# Shaping a minibinder against a DJ-1/PfpI family protein

The target is a DJ-1/PfpI family protein from Paraburkholderia, or possibly one domain of it. Its site combines an exposed strand, a neighbouring helix and the loops around them.

Target sequence: MSKIAVVIPEANFRDEELFVPLEVWKKAGIETTLFSTTVGEVVGDLGGKATPQALLGTLDVDKFDAIAVIGGSGTITHLWENAELRGLLLAFEARKKLVTSICAGSVTLARAGLLSGKAATTYPVELMINELKAHGALYSADHAIRVGNIVTGDGPDGAGAYANMVVAALQHPEVVSAGN

The starting binder, 75 residues long: MRLIFKRRLPNGSAVAIFGDDDDFADVIVTRKSAGADEPVDRLFRVREEPLRRGLSNDRPEVTEELIEELRRLAR

Here is the predicted structure of the unmutated complex.
Amino acid sequence: MSKIAVVIPEANFRDEELFVPLEVWKKAGIETTLFSTTVGEVVGDLGGKATPQALLGTLDVDKFDAIAVIGGSGTITHLWENAELRGLLLAFEARKKLVTSICAGSVTLARAGLLSGKAATTYPVELMINELKAHGALYSADHAIRVGNIVTGDGPDGAGAYANMVVAALQHPEVVSAGN
Amino acid sequence: MRLIFKRRLPNGSAVAIFGDDDDFADVIVTRKSAGADEPVDRLFRVREEPLRRGLSNDRPEVTEELIEELRRLAR
């Protein structure tokens, strides 16, 4: 059974970007564990509630097949500069595990150097697009993009497409490697 | 997700279509550019009826026109 480490900011995650993927992944039989920089109930940008089960510092990369960095205004505030998250992203990449992000979460991948030379997407505002480009990403305005072990999604309207791309990468690897 | 269609083209590009129980399909388009090390996958979630019209047999290649049509259908 595939397992995803889902990362949200301690406040103001984007509701659709968390809840839509969680439902898609549950329906696909994928296990998720919710991580943040706090434990206990947090509130999203739109008032939805989620309860991180563990702190980022306790995340054991070897127990997961993928990491998913969720966006939201709180991702800008709490995760863009988070060195602990950056180290985790590099650890997943070093193990050739799936590294994924949506919306503002994609900037964390860019700042970790994981998007250099790769097609990638993020929320379509100048701030985030410029962050991707500044770190060498080939920005593309699509809902969901995969290059190798990296999956990026654009935002709330693309949350389903992003979640389904992750399912395809975990459960149908022959499809995503068809170009080789 | 249940794979219901897959077509691989001579240039290494591909289309895969996954069905679900609703009126939607997830279409993964894989594009391999000349000289690129890795292909790029894009996923489009589209309604089934427009998909049949957009991906007819008279469009056998993965092209920029196909990607733009899928982007339009996914809206």
């Amino acid at each position: 059974m595939s397992k995803i480490a889902v990362v949200i900011p301690e406040a103001n995650f984007r509701d659709e970007e968390l809840f839509v993927p969680l439902e898609v992944w549950k329906k696909a039989g994928i296990e998720t564990t919710l991580f943040s920089t706090t434990v206990g109930e947090v509130v999203g940008d739109l008032g939805g509630k989620a309860t991180p089960q563990a702190l980022l510092g306790t995340l054991d990369v070897d127990k997961f097949d993928a990491i998913a960095v969720i966006g939201g205004s709180g991702t800008i505030t709490h995760l863009w500069e988070n060195a602990e998250l950056r180290g985790l992203l590099l650890a997943f990449e070093a193990r050739k595990k799936l590294v994924t992000s949506i919306c503002a979460g994609s900037v964390t991948l860019a700042r970790a150097g994981l998007l250099s030379g790769k097609a990638a997407t993020t929320y379509p505002v100048e701030l985030m697009i410029n962050e991707l480009k500044a770190h060498g990403a080939l920005y593309s305005a699509d809902h969901a993009i995969r290059v190798g072990n990296i999956v990026t999604g654009d935002g709330p309207d693309g949350a389903g497409a992003y979640a389904n791309m992750v399912v395809a990468a975990l459960q149908h690897p022959e499809v995503v490697s068809a170009g080789n | 997700m249940r794979l219901i269609f897959k077509r691989r083209l001579p240039n290494g590009s591909a289309v895969a279509i996954f069905g679900d129980d609703d009126d939607f399909a997830d279409v993964i388009v894989t594009r391999k550019s000349a000289g690129a090390d890795e292909p790029v996958d894009r996923l489009f979630r589209v309604r089934e009826e427009p998909l049949r019209r957009g991906l007819s047999n008279d469009r056998p290649e993965v092209t920029e026109e196909l990607i733009e049509e899928l982007r339009r259908l996914a809206r």

All structures and binding outcomes here are computational estimates, and none has been measured. Each mutant is built on the current lead, initially the starting binder, and compared with it. Residues numbered above 100 belong to the target, and all others named here to the binder.

## The pairing strand and its neighbours

Is the mutant with D37T, P39Q and D41Y likely to strengthen binding? No, it probably weakens it greatly. Binder D37 and P39 make little or no contact, but D41 pairs its backbone with target R146 and rests against M165 and V176. The mutant has no reliable docked position. A tyrosine ring may crowd this spot, though the other mutations could share the blame.

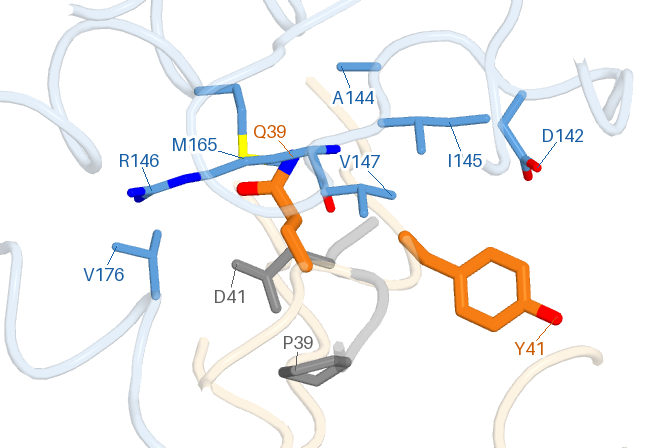
D41Y and P39Q laid onto the lead's pose near R146, V147 and M165, with old side chains gray, new ones orange and target residues blue. Dashes in these pictures mark polar contacts in a single prediction; only those that persist from model to model count as bonds in the text.

What verdict would you give L3F, D41N and R42Q? Very unfavourable; predicted binding falls sharply. In the lead, L3 touches target V175, while R42 forms a salt bridge with D142 and a hydrogen bond with S140. The mutant cannot be placed with confidence. Its two amides erase neighbouring charges, which may cost the strand its electrostatic match to the target.

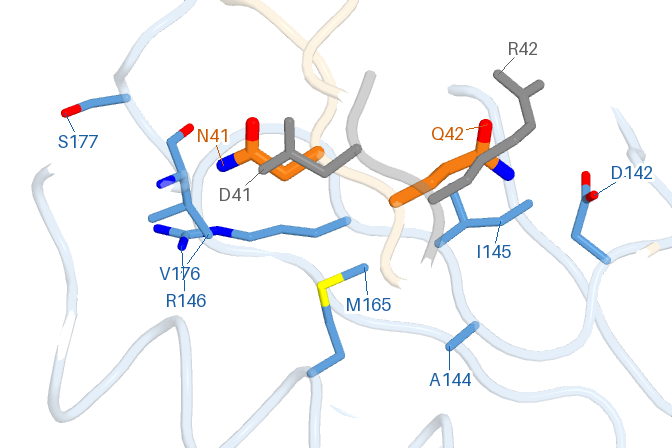
D41N and R42Q superimposed on the lead's pose, beside target D142 and R146.

Can you say whether R8T, D26S and R42H raise binding? They are predicted to lower it. Binder T8 only grazes the target's tail, where R8 lay against N180, and S26 keeps a hydrogen bond to N164 but less of the surrounding contact. H42 hydrogen-bonds to D142 and touches I145, without arginine's salt bridge or its link to S140. Shorter polar groups seem to be only partial substitutes.

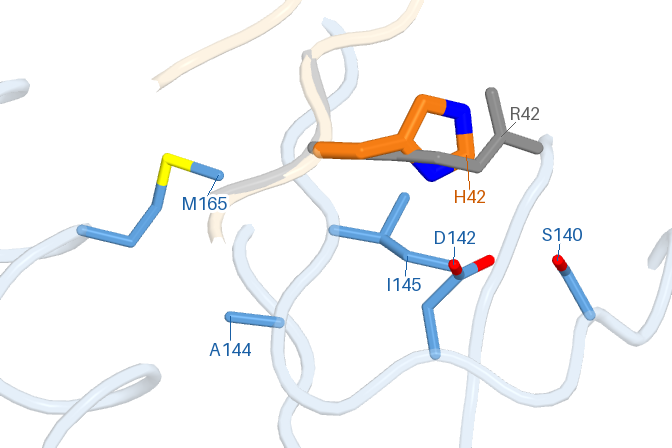
R42H with target S140, D142 and I145.

## The target's helix and flanking loops

What do F18L, D26T, E38D and R71F do to affinity? They lower it steeply in the prediction. The lead's F18 lies on target H172 and V175, D26 bonds to N164, and E38 and R71 form salt bridges with K118 and D142 respectively. No dependable pose remains. Phenylalanine cannot form a salt bridge and aspartate may fall short of one, but four simultaneous changes obscure the cause.

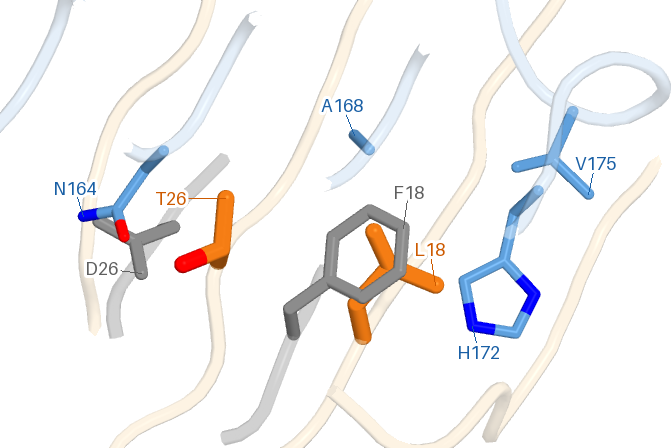
F18L and D26T near target N164, H172 and V175.

Would swapping the current lead for the M1L, L3D, G12A and E38Q mutant improve our hit? No, it is a large predicted setback. Binder positions 1 and 3 lose their hold on target N164, V167, H172 and V175, while position 12 stays clear of the target. Q38 reaches K118 with a hydrogen bond in place of a salt bridge. The binder shifts and F18 loses its contacts, which a new D41–R146 salt bridge apparently cannot offset.

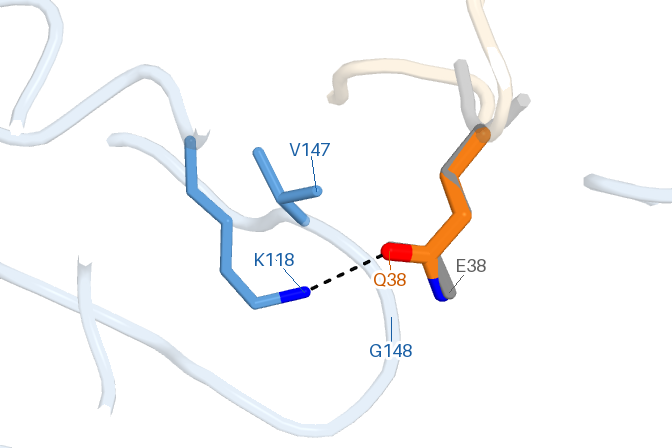
E38Q beside target K118 and V147.

Which way do K6A and F18H shift affinity? Downward, and probably a long way. Binder K6 only brushes target E174, whereas F18 covers H172 and V175. The mutant's placement is uncertain. Histidine's smaller, more polar ring may suit this patch less well, although losing the lysine could matter too.

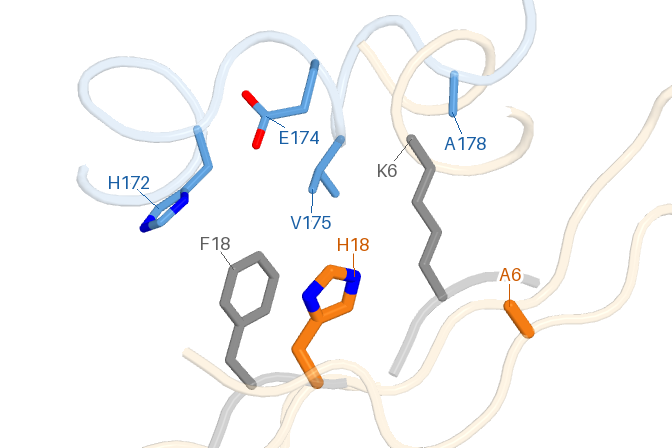
F18H and K6A overlaid on the lead's pose, with target H172, E174 and V175.

Are M1F, L3N and R45Q likely to strengthen binding? No, they probably weaken it severely. The lead's M1 lies on target N164 and V167, L3 meets V175, and R45 scarcely reaches N164. No convincing complex emerges. Asparagine is a poor chemical partner for valine, and a rigid ring may not fit where flexible methionine does.

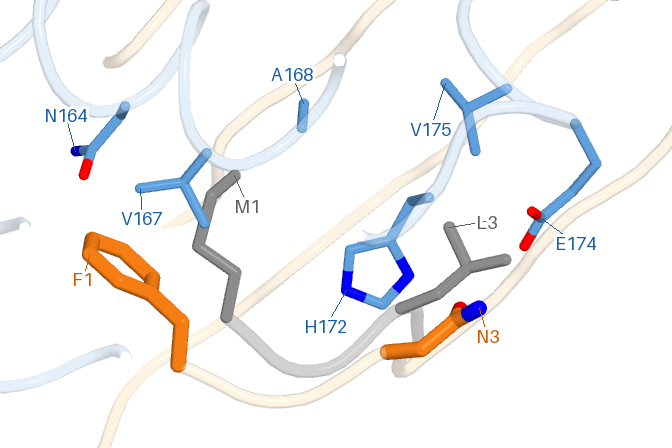
M1F and L3N mapped onto the lead's pose, near target N164, V167 and V175.

What is your verdict on M1L, D26S, E38M and V40I? Strongly unfavourable for predicted binding. Binder M1 and D26 both engage target N164, while E38 and V40 meet V147, and the mutant has no trustworthy pose. Methionine cannot replace the E38–K118 salt bridge, and isoleucine adds bulk where V40 touches A119. Either could contribute.

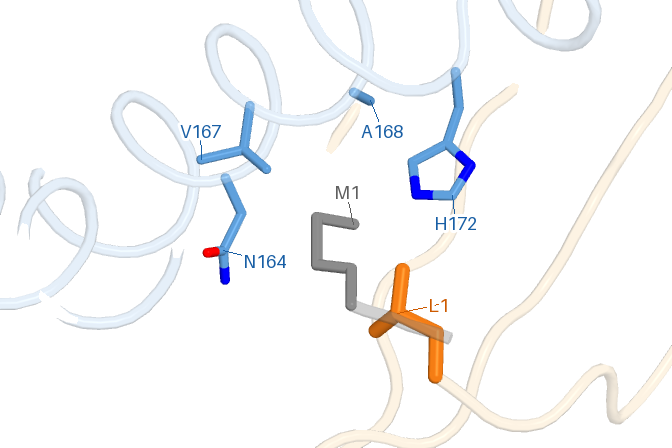
M1L placed on the lead's pose beside target N164, V167 and H172.

## Along the target's exposed strand

Do D37N and R42F raise binding? They don't; the computed drop is large. Binder D37 has no lasting target contact, so suspicion falls on R42. Phenylalanine offers neither a charge for target D142 nor a hydrogen-bond donor for S140, which may explain why the mutant finds no settled position.

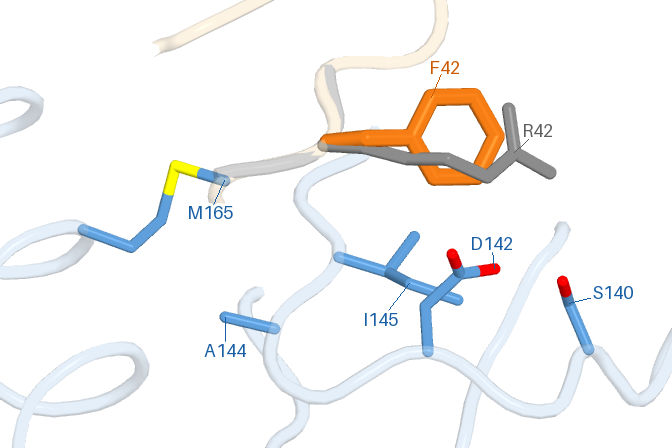
R42F near target S140 and D142.

What do E38L and D41E do to affinity? They are expected to lower it greatly. Leucine removes the charge that binder E38 offers target K118, while glutamate lengthens the side chain lying against R146 and M165. The docking becomes unreliable. Keeping the charge at position 41 is not enough in this combination.

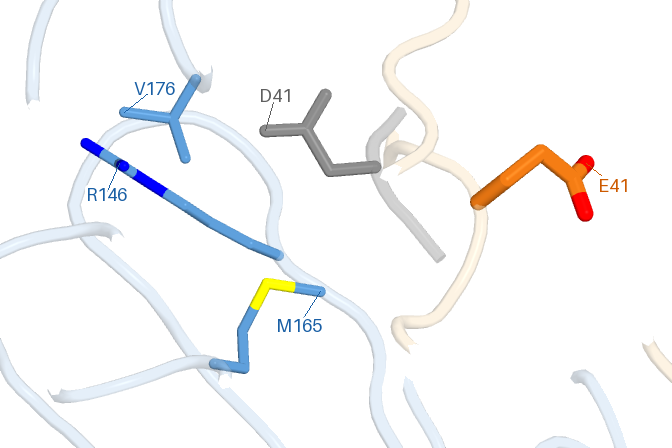
D41E set onto the lead's pose among target R146, M165 and V176.

Would replacing the current lead with the L9F and L43G mutant improve our hit? Yes, it is a predicted improvement, and both mutations carry forward. Binder position 9 stays away from the target. L43 pairs its backbone with target A144 and presses its side chain on A161, N164 and M165; G43 gives up that packing but pairs with both H143 and A144.

Binder D26 now reaches G160 and the backbone of A161, and F18 moves onto N164, leaving V175, while M1 loses its bond to H172. Removing the leucine side chain plausibly lets the strands settle closer, though L9F is not tested separately.

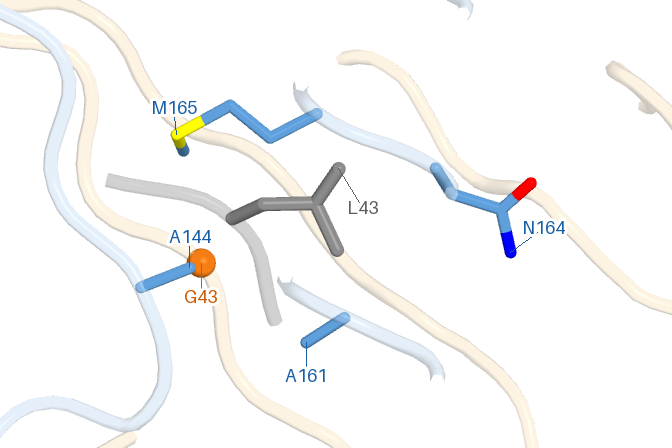
L43G with target A144, A161, N164 and M165.

In which direction do R8M, V40K and A74V move affinity? It likely drops far. In the new lead, R8 hydrogen-bonds to the backbone of target E174 and V175, which methionine's side chain cannot do, and position 74 loses a faint touch on H143. K40 trades valine's packing on A119 and V147 for backbone pairing with R146. The binder shifts, and although D37 picks up K118, E38 loses both K118 and V147. Lysine may be a poor match for this nonpolar patch.

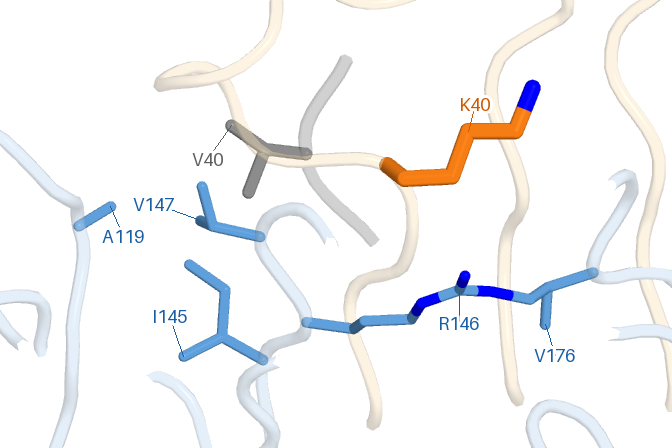
V40K beside target A119, R146 and V147.

## The binder's sheet and the target's helix and tail

Are A16M, T30S and A34P likely to strengthen binding? Yes, likely, and this mutant becomes the current lead. Binder A16 hardly reaches target V175 and V176, whereas M16 lies against both, plus A168 and H172. S30 moves its hydrogen bond from the backbone of S177 to that of V176, which I28 no longer touches, and P34 makes no steady contact. Methionine filling a largely nonpolar gap is the most plausible, though unproven, source of the gain.

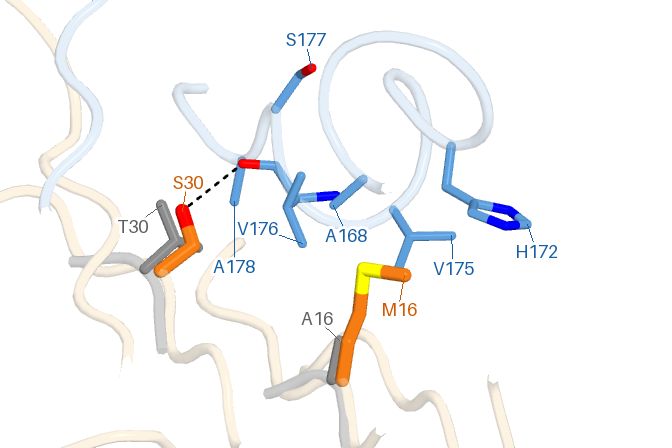
A16M and T30S with target A168, H172, V175, V176 and S177.

How would you judge F18Y, G19A, D26S and V46I? Very unfavourable; modelled binding falls heavily. Binder Y18 sits on target H172 instead of N164 and V167. S26 retains the N164 hydrogen bond but loses G160 and A161, while positions 19 and 46 make no steady contact. The pose shifts, taking M16 off A168. Aspartate's carboxylate may anchor the start of the helix in a way that serine cannot.

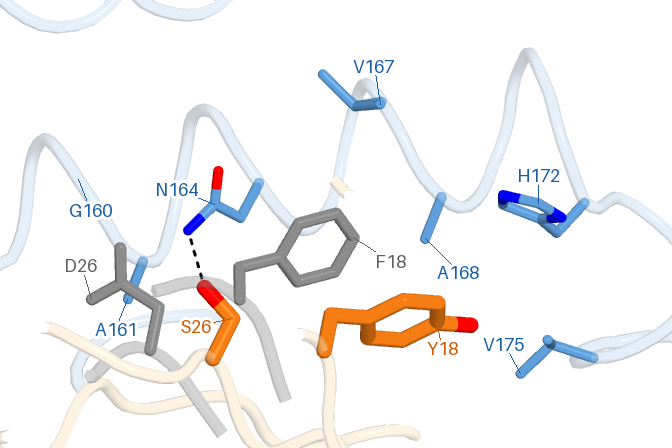
D26S and F18Y near target G160, A161, N164 and H172.

Can you say whether A14I and M16I raise binding? They lower it, by the prediction. Binder position 14 touches target V175 either way, but I16 only skims V175, where methionine spans A168, H172, V175 and V176. Nearby contacts from L3, K6 and S30 also go. Both side chains at position 16 are hydrophobic, so reach and shape appear to matter.

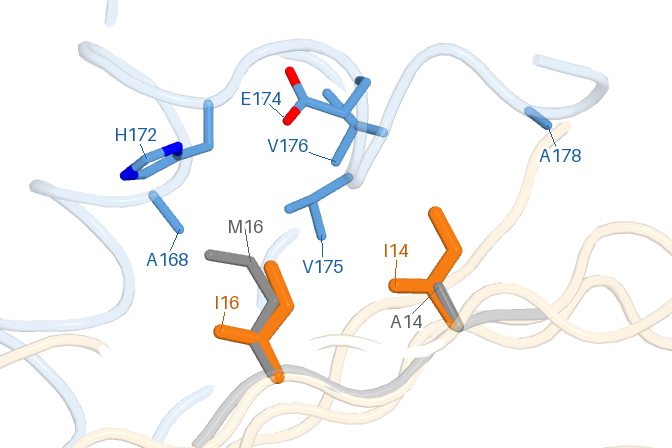
M16I and A14I beside target A168, H172, V175 and V176.

What do L3Q, R8F and R45Q do to affinity? They cut it sharply in the model. Binder Q3 loses leucine's contact with target H172. F8 rests on V175 but gives up arginine's hydrogen bond to the E174 backbone, and M16 slips off A168 and V176. Q45 keeps its backbone bond to H143, so the trouble more likely lies at positions 3 and 8.

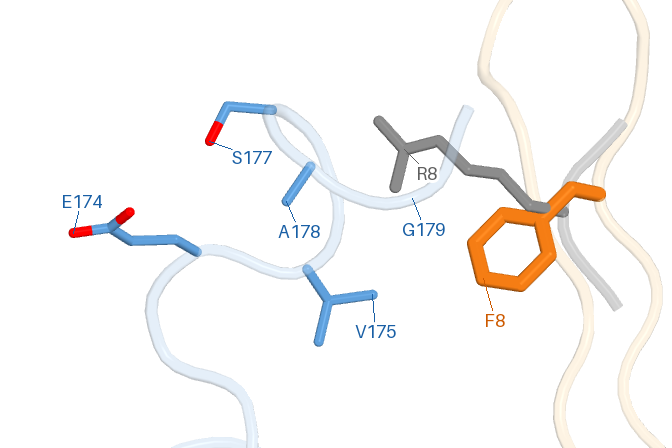
R8F near target E174, V175 and A178.

Would exchanging the current lead for the F5E, I17V, S33P and R45K mutant improve our hit? Yes, an improvement is predicted, and all four mutations are kept. Binder positions 5, 17 and 33 have no steady target contact before or after, and K45 makes the same backbone bond to H143 as arginine. The contacts do not explain this gain.

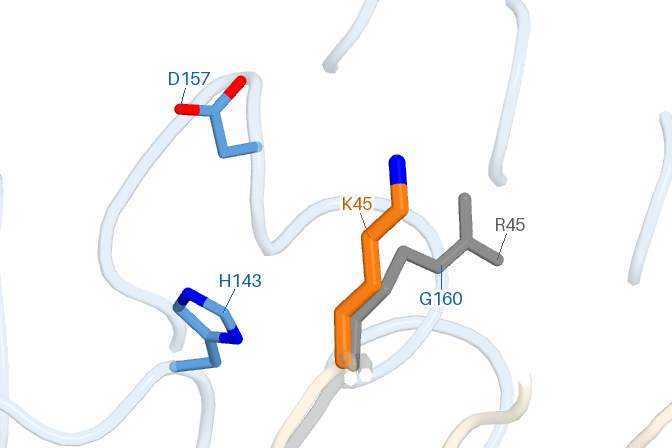
R45K with target H143, D157 and G160.

## The interface as a whole

This mutant is the best design overall, with a confidently modelled interface and far better predicted binding than the start. It carries F5E, L9F, A16M, I17V, T30S, S33P, A34P, L43G and R45K.

Final sequence: MRLIEKRRFPNGSAVMVFGDDDDFADVIVSRKPPGADEPVDRGFKVREEPLRRGLSNDRPEVTEELIEELRRLAR

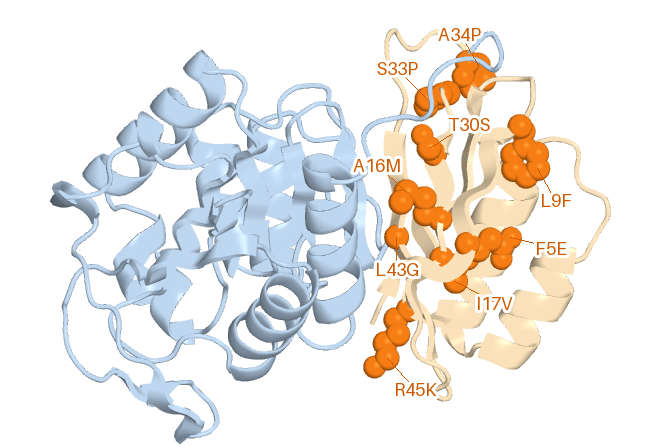
The final complex, with the target pale blue, the binder pale orange and side chains that differ from the start as orange spheres.

Because mutations come in groups, the preferences at single positions are inferences. The predictions favor a binder strand whose backbone bonds to target H143, A144 and R146 through positions 41, 43 and 45, with glycine at 43 leaving room for a close approach. Around it they favor matched charges: binder E38 for K118, D41 for R146, and R42 and R71 for D142. A compact valine at 40 suits target V147.

Over the target's helix and tail, they favor aspartate at binder position 26 for A161 and N164, phenylalanine at 18 against N164, and a long, flexible methionine at 16 for A168 and H172. Leucine at 3 also covers H172, while arginine at 8 bonds to the tail's backbone.

The predictions argue against neutralizing or resizing the salt-bridging side chains, putting polar residues at 3, 18 or 40, and shortening the reach of 16 or 26. They also argue against exchanging arginine at 8 for a hydrophobic side chain that cannot supply its hydrogen bond.